# An antibody Fv against an Acinetobacter TrfB domain protein

The starting design was an antibody Fv modelled against a loop and the adjoining helix of a TrfB transcriptional repressor protein domain-containing protein from Acinetobacter. Every structure and binding outcome here was predicted, and none was measured.

Target sequence: MAGKSIYPNAITSEQWDDLLPCLDSMLDRTKTYCKEVLVNGKSVAEVAKKYDLQRQVVNKSVSKVYAIFSKKNAGKKDWVKLTIFVPKNVAQEILEIEKREHQSIGLNKSM

Starting Fv: VH: QVQLVQSGAEVKKPGASVKVSCKASGYTFTDYEMHWVRQAPGQGLEWMGYIFAGLGIIKYNEKFKGKATMTSDTSASTAYMELSSLRSDDTAVYYCARTTDTNHSLLYWGQGTTVTVSS VL: DIVMTQSPSTLSASVGDRVTITCKASQSVSDGLAWYQQKPGKAPKLLISDADNLQSGVPSRFSGSGSGTEFTLTISSLQPDDFATYFCQQTKHFPFTFGQGTKLEIK

Modelled complex:
């Protein structure tokens, strides 16, 4: 796992939006340049130059965000998003299955 | 080089409004959060919220929602805080402050604006 | 809201003394803790960020320590310029609450 290339495009825009509530301890300026790296695929060097920062500062912030992302999504490595059209009673069953699977991730993380 | 200059003292009657300004210089205004902190006479410090003008993000301490309105004018590098429906317990010194480069600690402070609410 | 409790509320000391001020959080704030000094009629001055990071231009006799829920500010050899009120602030969770203050007075 080499330096700045570890994280480019590591997070989708949708995943970023879901992650934001977990980043309240970070400055909004820091979130801005971390998004450029993790979502928009900018290099650490490119972002560091744009914001007049040292590369180590940018890389440290990006690594911190990715660690938070990885922790939030622990146990979801093989999850997929489904877009399906089903009868209402079947949808209720699917939602109960999804709820049960989310709870099992919580139990594993707490162990 | 970073400087925050606030508007002058205000004396208001209960029920009035006041708008405090904070003009920033020495840095790129849209790149940093501007926080507001109050201090009632003889009391401690109370965090009110911040505005990040670069993305139009505003965070309020829930205690001050409906009382305080934070705005900015990026062309003038100026942050504003308006206090509405003033009461005597709104009497305080109101500070603007800018964060450090890396965390929410407040490194640069304005001189403070005294708002006095009395009958 | 995270309640920040400072102790003592008032501390009397002499020039040359070593003093310690404690700040306790009602829940963990990790290292998200700042210390400020305030003199009468003046804005607060940031001394320490992230629990132990001494700000540029702050004398080395000031130091911070702690993490989680308990933090200390230490002045190793008190100077006349250090008589002031000291505040902690947690910077981890909104709202970023302050402690009630510790007034450091000359004995």
């Amino acid at each position: 796992m080499a330096g700045k290339s570890i994280y480019p495009n590591a997070i989708t825009s949708e995943q970023w939006d879901d992650l934001l509530p977990c980043l309240d301890s970070m400055l909004d300026r820091t979130k801005t340049y971390c998004k450029e790296v993790l979502v928009n695929g900018k290099s650490v060097a490119e972002v560091a130059k744009k914001y007049d920062l040292q590369r180590q500062v940018v890389n440290k912030s990006v690594s911190k965000v990715y660690a938070i992302f990885s922790k939030k999504n622990a146990g979801k490595k093989d999850w997929v998003k489904l877009t399906i059209f089903v009868p209402k009673n079947v949808a209720q069953e699917i939602l109960e299955i999804e709820k049960r699977e989310h709870q099992s991730i919580g139990l594993n993380k707490s162990m | 080089q970073v400087q925050l200059v606030q508007s002058g003292a205000e004396v208001k009657k209960p029920g009035a409004s006041v708008k405090v300004s904070c003009k920033a210089s020495g840095y790129t205004f849209t790149d940093y959060e501007m926080h507001w902190v109050r201090q009632a006479p003889g009391q401690g410090l109370e965090w009110m919220g911040y505005i990040f003008a670069g993305l139009g993000i505003i965070k309020y301490n829930e205690k001050f929602k409906g009382k305080a309105t934070m705005t900015s004018d990026t062309s003038a590098s100026t942050a504003y805080m308006e206090l509405s429906s003033l009461r005597s317990d709104d009497t305080a010194v109101y500070y603007c402050a800018r964060t450090t480069d890396t965390n929410h600690s407040l490194l640069y402070w304005g001189q403070g604006t005294t708002v006095t609410v009395s009958s | 809201d995270i309640v920040m409790t400072q102790s003592p509320s008032t501390l009397s000391a002499s020039v040359g003394d070593r003093v310690t001020i404690t700040c306790k959080a009602s829940q963990s704030v990790s290292d998200g803790l700042a210390w400020y000094q305030q003199k009468p009629g003046k804005a607060p001055k940031l001394l320490i960020s992230d629990a132990d990071n001494l700000q540029s231009g702050v004398p080395s006799r000031f130091s911070g320590s702690g993490s989680g829920t308990e933090f200390t500010l230490t002045i190793s050899s008190l100077q006349p310029d250090d008589f002031a009120t000291y505040f902690c602030q947690q910077t981890k969770h909104f709202p970023f609450t302050f402690g009630q203050g510790t007034k450091l007075e000359i004995k």

Binder residues are marked HC (heavy chain) or LC (light chain), and unmarked residues belong to the target. Numbering is sequential along each chain and follows no antibody scheme.

On the helix, Asp28 was surrounded by HC Glu33, HC Tyr50, HC Phe52 and HC Ile57, while Arg29 met HC Asp31, HC Tyr32, HC Phe52 and HC Asp101. Along the loop, HC His104 lay against Ser25, Met26 and Leu27, HC Thr99 against Leu27, and LC Phe94 against Asp24. Each mutant was built on and compared with the parent sequence, meaning the best design up to that point.

## CDR-L3 and CDR-H1 at Asp24 and Asp28

LC His93Lys, in CDR-L3, was predicted to be tolerated, with no real gain. The histidine had no consistent target contact, and the lysine only grazed Asp24. A backbone hydrogen bond appeared between LC Lys92 and Ser25 without evident benefit, and the replacement was not kept.

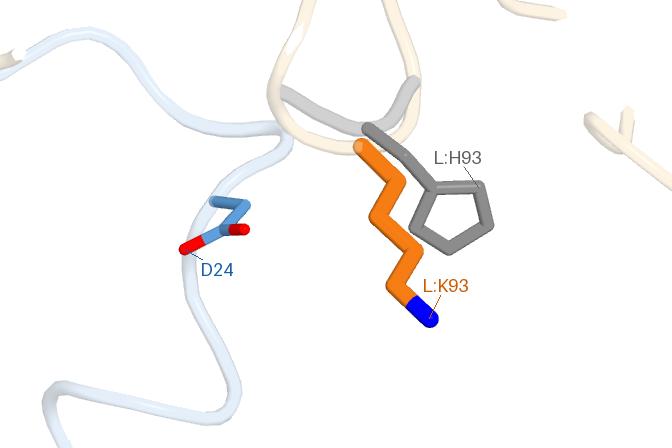
LC His93Lys beside Asp24, with the old side chain in gray, the new one in orange and the target in blue. Dashes in these pictures mark polar contacts in a single prediction; some don't hold up in repeat predictions, and the text doesn't count them.

HC Glu33Phe, in CDR-H1, was predicted to be severely damaging and was discarded. The glutamate had rested against Leu27 and hydrogen-bonded to the Asp28 backbone, although it also brought two negative charges close together. The mutant could not be placed reliably on the target, so the loss of that hydrogen bond is only a possible explanation.

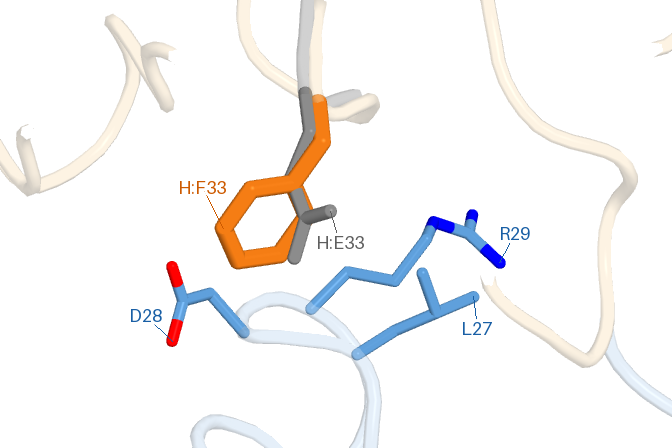
HC Glu33Phe laid onto the earlier design's pose, with target Leu27, Asp28 and Arg29.

HC Glu33Ile also underperformed by a wide margin in silico and was dropped. Again, no trustworthy pose emerged. Since both an aromatic ring and a smaller branched side chain fared badly, the position probably needed a polar group more than it needed relief from charge repulsion.

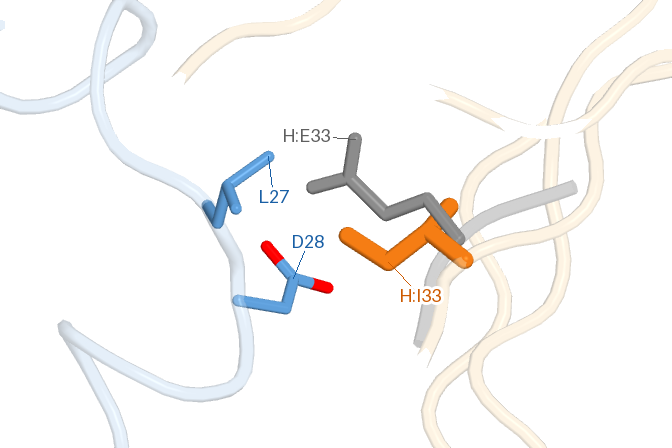
HC Glu33Ile with target Leu27 and Asp28.

## CDR-H3 along the target loop

HC His104Gln was predicted to bind more tightly and became the parent sequence. The histidine had hydrogen-bonded to the Ser25 backbone. Glutamine bonded to the backbones of Asp24 and Met26 instead, while still lying against Ser25 and Leu27. Its flexible amide can both donate and accept hydrogen bonds, which may suit an exposed loop backbone.

Elsewhere, HC Leu55 reached Thr32, and backbone hydrogen bonds formed from LC Lys92 to Ser25 and from LC Phe94 to Asp24. The one from HC Asp31 to Arg29 was lost.

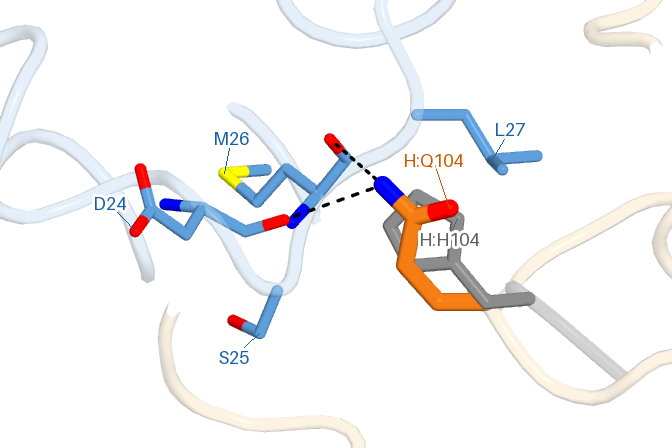
HC His104Gln with target Asp24, Ser25, Met26 and Leu27.

## Around the helix and Asp24

HC Glu33Asn outperformed the parent sequence in silico and was carried forward. Asparagine gave up the glutamate's Leu27 contact but sat against Asp28 and hydrogen-bonded to it, while LC Lys92 lost its bond to Ser25. Phenylalanine and isoleucine had removed the negative charge too, so the likely advantage of asparagine was doing so while still offering a hydrogen bond.

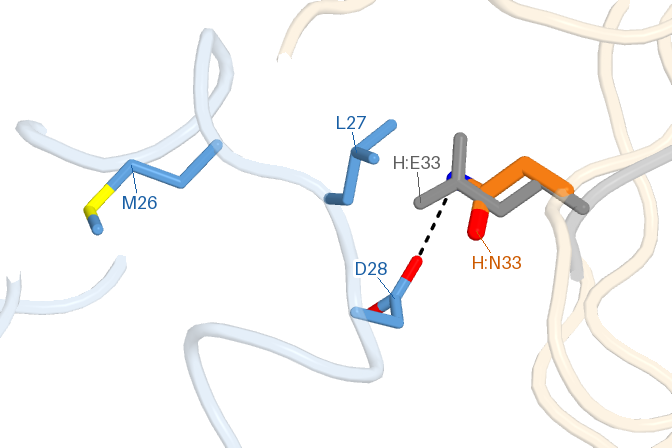
HC Glu33Asn with target Met26, Leu27 and Asp28.

HC Leu55Asp in CDR-H2 and LC Phe94Thr in CDR-L3, made together, were predicted to be neutral and were not kept. The aspartate replaced leucine's packing against Thr32 with a hydrogen bond. The threonine retained the contacts with Asp24 and added a hydrogen bond to it. HC Lys59 gained a salt bridge to Asp24 but approached the positive Lys31, and LC Lys92 regained its bond to Ser25. Polar groups must shed water to pair up, which may have cancelled the benefit.

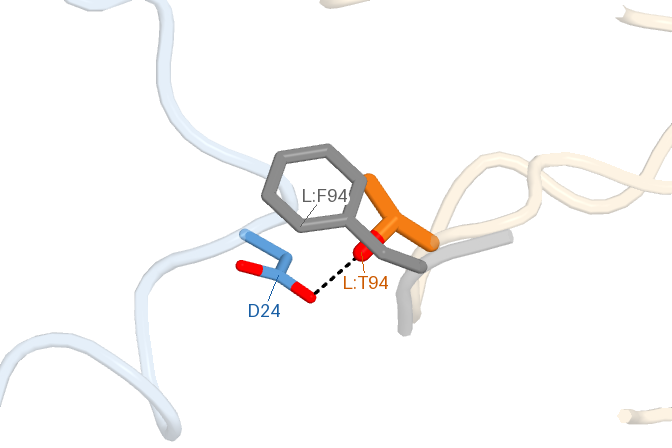
LC Phe94Thr with target Asp24.

HC Tyr50Phe, in CDR-H2, was predicted to bind more weakly, so the tyrosine stayed. It had both hydrogen-bonded to Asp28 and packed against it, whereas phenylalanine hardly reached that residue. The two differ only by a hydroxyl, which points to that group as an important partner for Asp28.

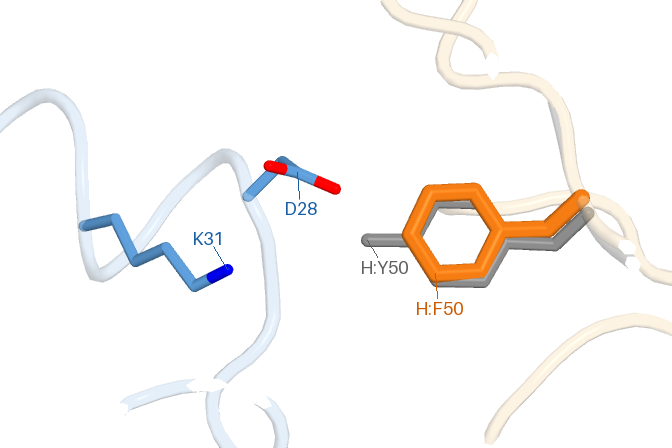
HC Tyr50Phe with target Asp28 and Lys31.

The pair HC Phe52Trp and LC Phe94Arg was predicted to be advantageous, and both entered the parent sequence. In CDR-H2, the larger tryptophan ring still covered Asp28 and Arg29 and now extended to Thr32. The arginine preserved the packing and backbone hydrogen bond with Asp24 and added a salt bridge to it, though close to the like charge of Lys31.

HC Asp31 also gained a salt bridge to Arg29. HC Thr99 and HC Gln104 lost their packing against Leu27, and the latter lost its bond to Asp24. This mutant alone could not show which replacement mattered.

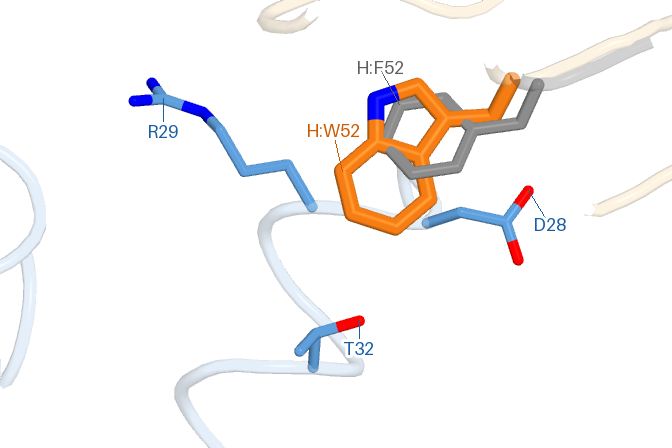
HC Phe52Trp with target Asp28, Arg29 and Thr32.

The reversion HC Trp52Phe, with LC Arg94 left in place, underperformed in silico and was rejected. Phenylalanine held on to Asp28 and Arg29 but fell short of Thr32. Restored loop contacts from HC Thr99, HC Gln104 and LC Lys92 did not compensate. This isolated a contribution from the tryptophan, plausibly its broader coverage of the helix.

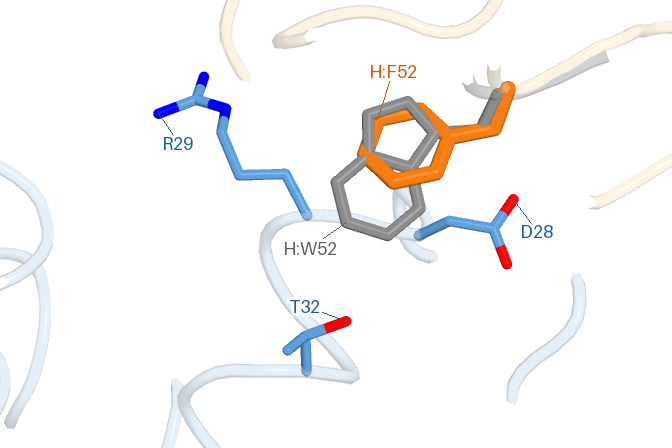
HC Trp52Phe with target Asp28, Arg29 and Thr32.

HC Ile57Asn, also in CDR-H2, performed about level with the parent sequence in silico and was not adopted. Asparagine lay against Asp28 as isoleucine had and added a hydrogen bond, but HC Asn33 lost one to the same residue. Asp28 seemed simply to have exchanged partners.

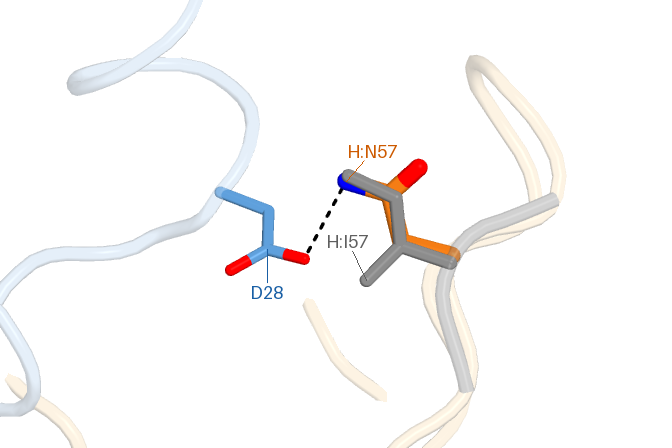
HC Ile57Asn with target Asp28.

## The loop from Asp24 to Leu27 and its neighbors

LC Thr91Glu, in CDR-L3, was predicted to be tolerated but no better, leaving the parent sequence unchanged. Threonine had only brushed Ser25, and glutamate made equally faint contact with Asp24 and Ser25. The position was probably too peripheral for the added charge to matter.

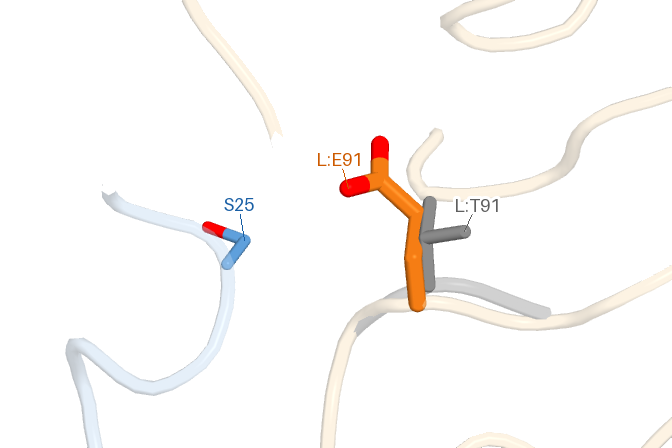
LC Thr91Glu with target Ser25.

A mutant combining HC Gln104Thr and LC Arg94Lys was predicted to bind more weakly and was set aside. Threonine lost the glutamine's bond to the Met26 backbone and bonded to the backbones of Asp24 and Ser25. Lysine kept the arginine's interactions with Asp24 without approaching Lys31, and HC Tyr32 and HC Thr99 gained packing against Leu27. These contacts do not readily explain the decline. The missing Met26 bond is a candidate, but neither replacement was tested alone.

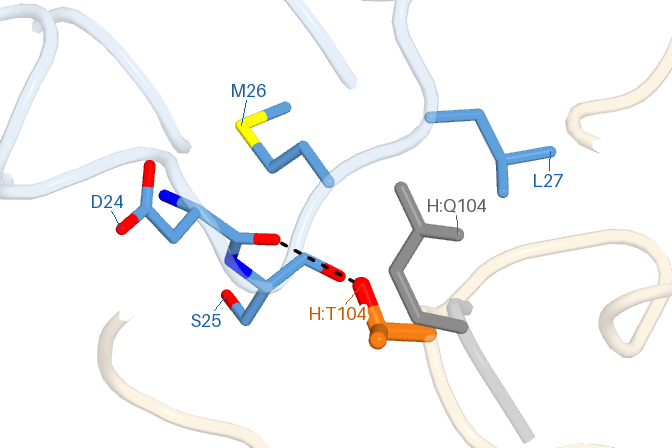
HC Gln104Thr with target Asp24, Ser25, Met26 and Leu27.

HC Asn33Glu together with HC Asn103Ser was predicted to be damaging and was not retained. At HC 103, in CDR-H3, both side chains merely skimmed Ser25 and Leu27. Glutamate kept the bond to the Asp28 backbone and regained Leu27, but lost asparagine's other hydrogen bond to Asp28 and put a negative charge beside it again. Loop contacts from HC Thr99, HC Gln104 and LC Lys92 returned. The earlier single replacement at HC 33 makes glutamate the likelier cause, though the serine may have contributed.

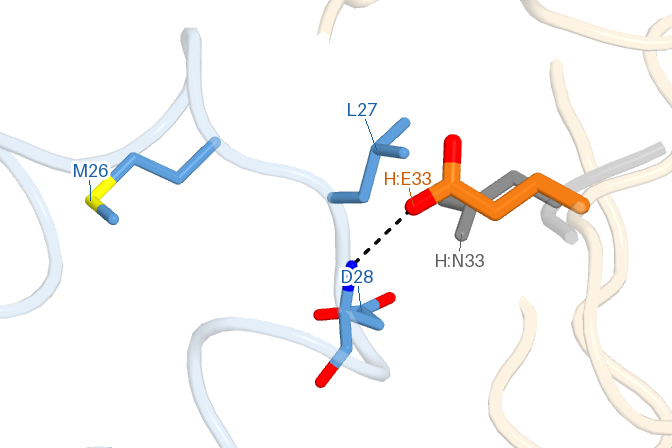
HC Asn33Glu with target Met26, Leu27 and Asp28.

HC Thr102Met with HC Gln104Thr, both in CDR-H3, underperformed severely in silico and was discarded. HC Thr102 had lightly touched Ser25 and Leu27, and methionine grazed only Leu27. This time HC Thr104 rested against Ser25 without any hydrogen bond to the loop. Both mutants carrying that threonine lost the Met26 bond, suggesting that glutamine's reach mattered, although each had a second replacement that could share the blame.

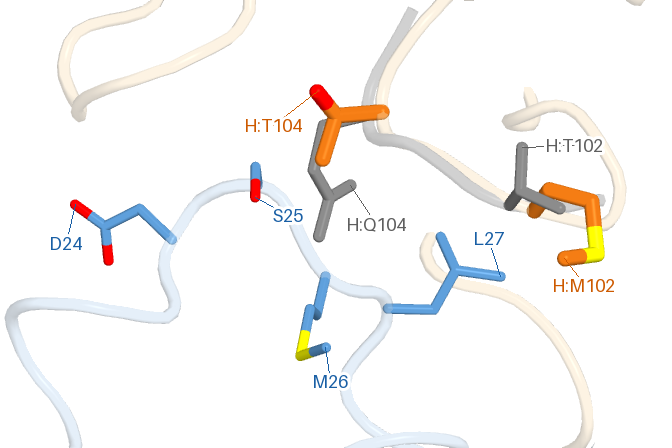
HC Gln104Thr and HC Thr102Met with target Asp24, Ser25, Met26 and Leu27.

LC Arg94His was predicted to bind about as tightly as the parent sequence, which kept its arginine. Histidine maintained the packing and backbone hydrogen bond with Asp24, while losing both the salt bridge and the like-charge contact with Lys31. HC Thr99 gained packing against Leu27, and HC Gln104 against Met26 and Leu27. The salt bridge therefore looked dispensable, perhaps because reduced repulsion and extra packing offset its loss.

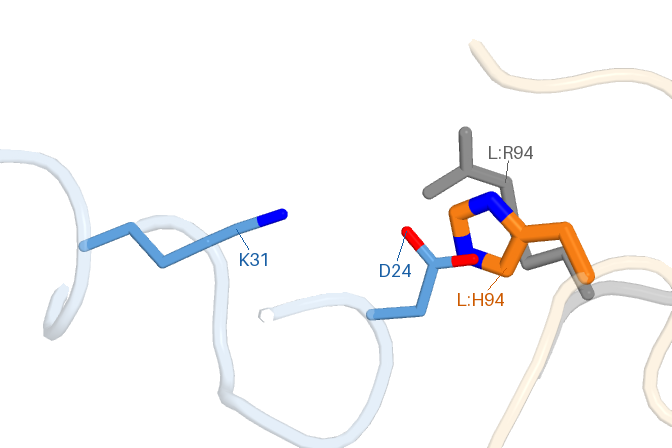
LC Arg94His with target Asp24 and Lys31.

## The interface as a whole

The best design carried HC Glu33Asn, HC Phe52Trp, HC His104Gln and LC Phe94Arg. It far outperformed the starting Fv in silico, and its interface was predicted with confidence.

Final Fv: VH: QVQLVQSGAEVKKPGASVKVSCKASGYTFTDYNMHWVRQAPGQGLEWMGYIWAGLGIIKYNEKFKGKATMTSDTSASTAYMELSSLRSDDTAVYYCARTTDTNQSLLYWGQGTTVTVSS VL: DIVMTQSPSTLSASVGDRVTITCKASQSVSDGLAWYQQKPGKAPKLLISDADNLQSGVPSRFSGSGSGTEFTLTISSLQPDDFATYFCQQTKHRPFTFGQGTKLEIK

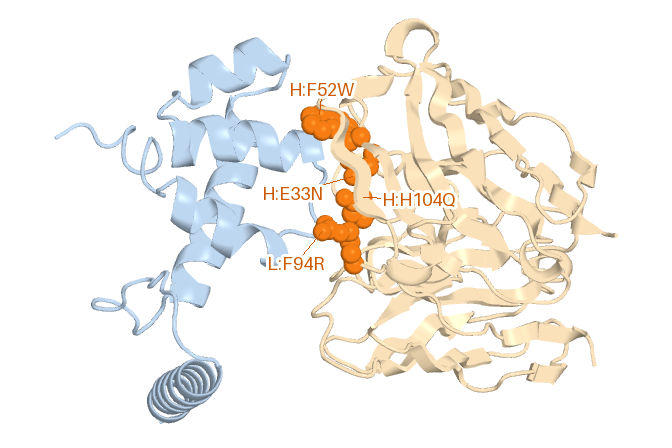
The whole final complex, with the target in pale blue, the binder in pale orange and the side chains that differ from the start as orange spheres.

On the helix, the predictions favored surrounding Asp28 with uncharged hydrogen-bonding groups, namely an amide at HC 33 and the tyrosine hydroxyl at HC 50. They also preferred a broad aromatic ring at HC 52, spanning Asp28, Arg29 and Thr32. HC 57 accepted either isoleucine or asparagine against Asp28. HC Asp31 paired with Arg29, although that position was never varied.

On the loop, they favored glutamine at HC 104, long enough to bond to the Met26 backbone. LC 94 sat against Asp24 alongside LC Phe96 and accepted varied side chains, with no demonstrated need for a positive charge.

The predictions argued against hydrophobic or acidic residues at HC 33, removing the hydroxyl at HC 50, shrinking the ring at HC 52 and, less certainly, shortening HC 104 to threonine. New charges at the fringe positions LC 91 and LC 93 offered no predicted gain.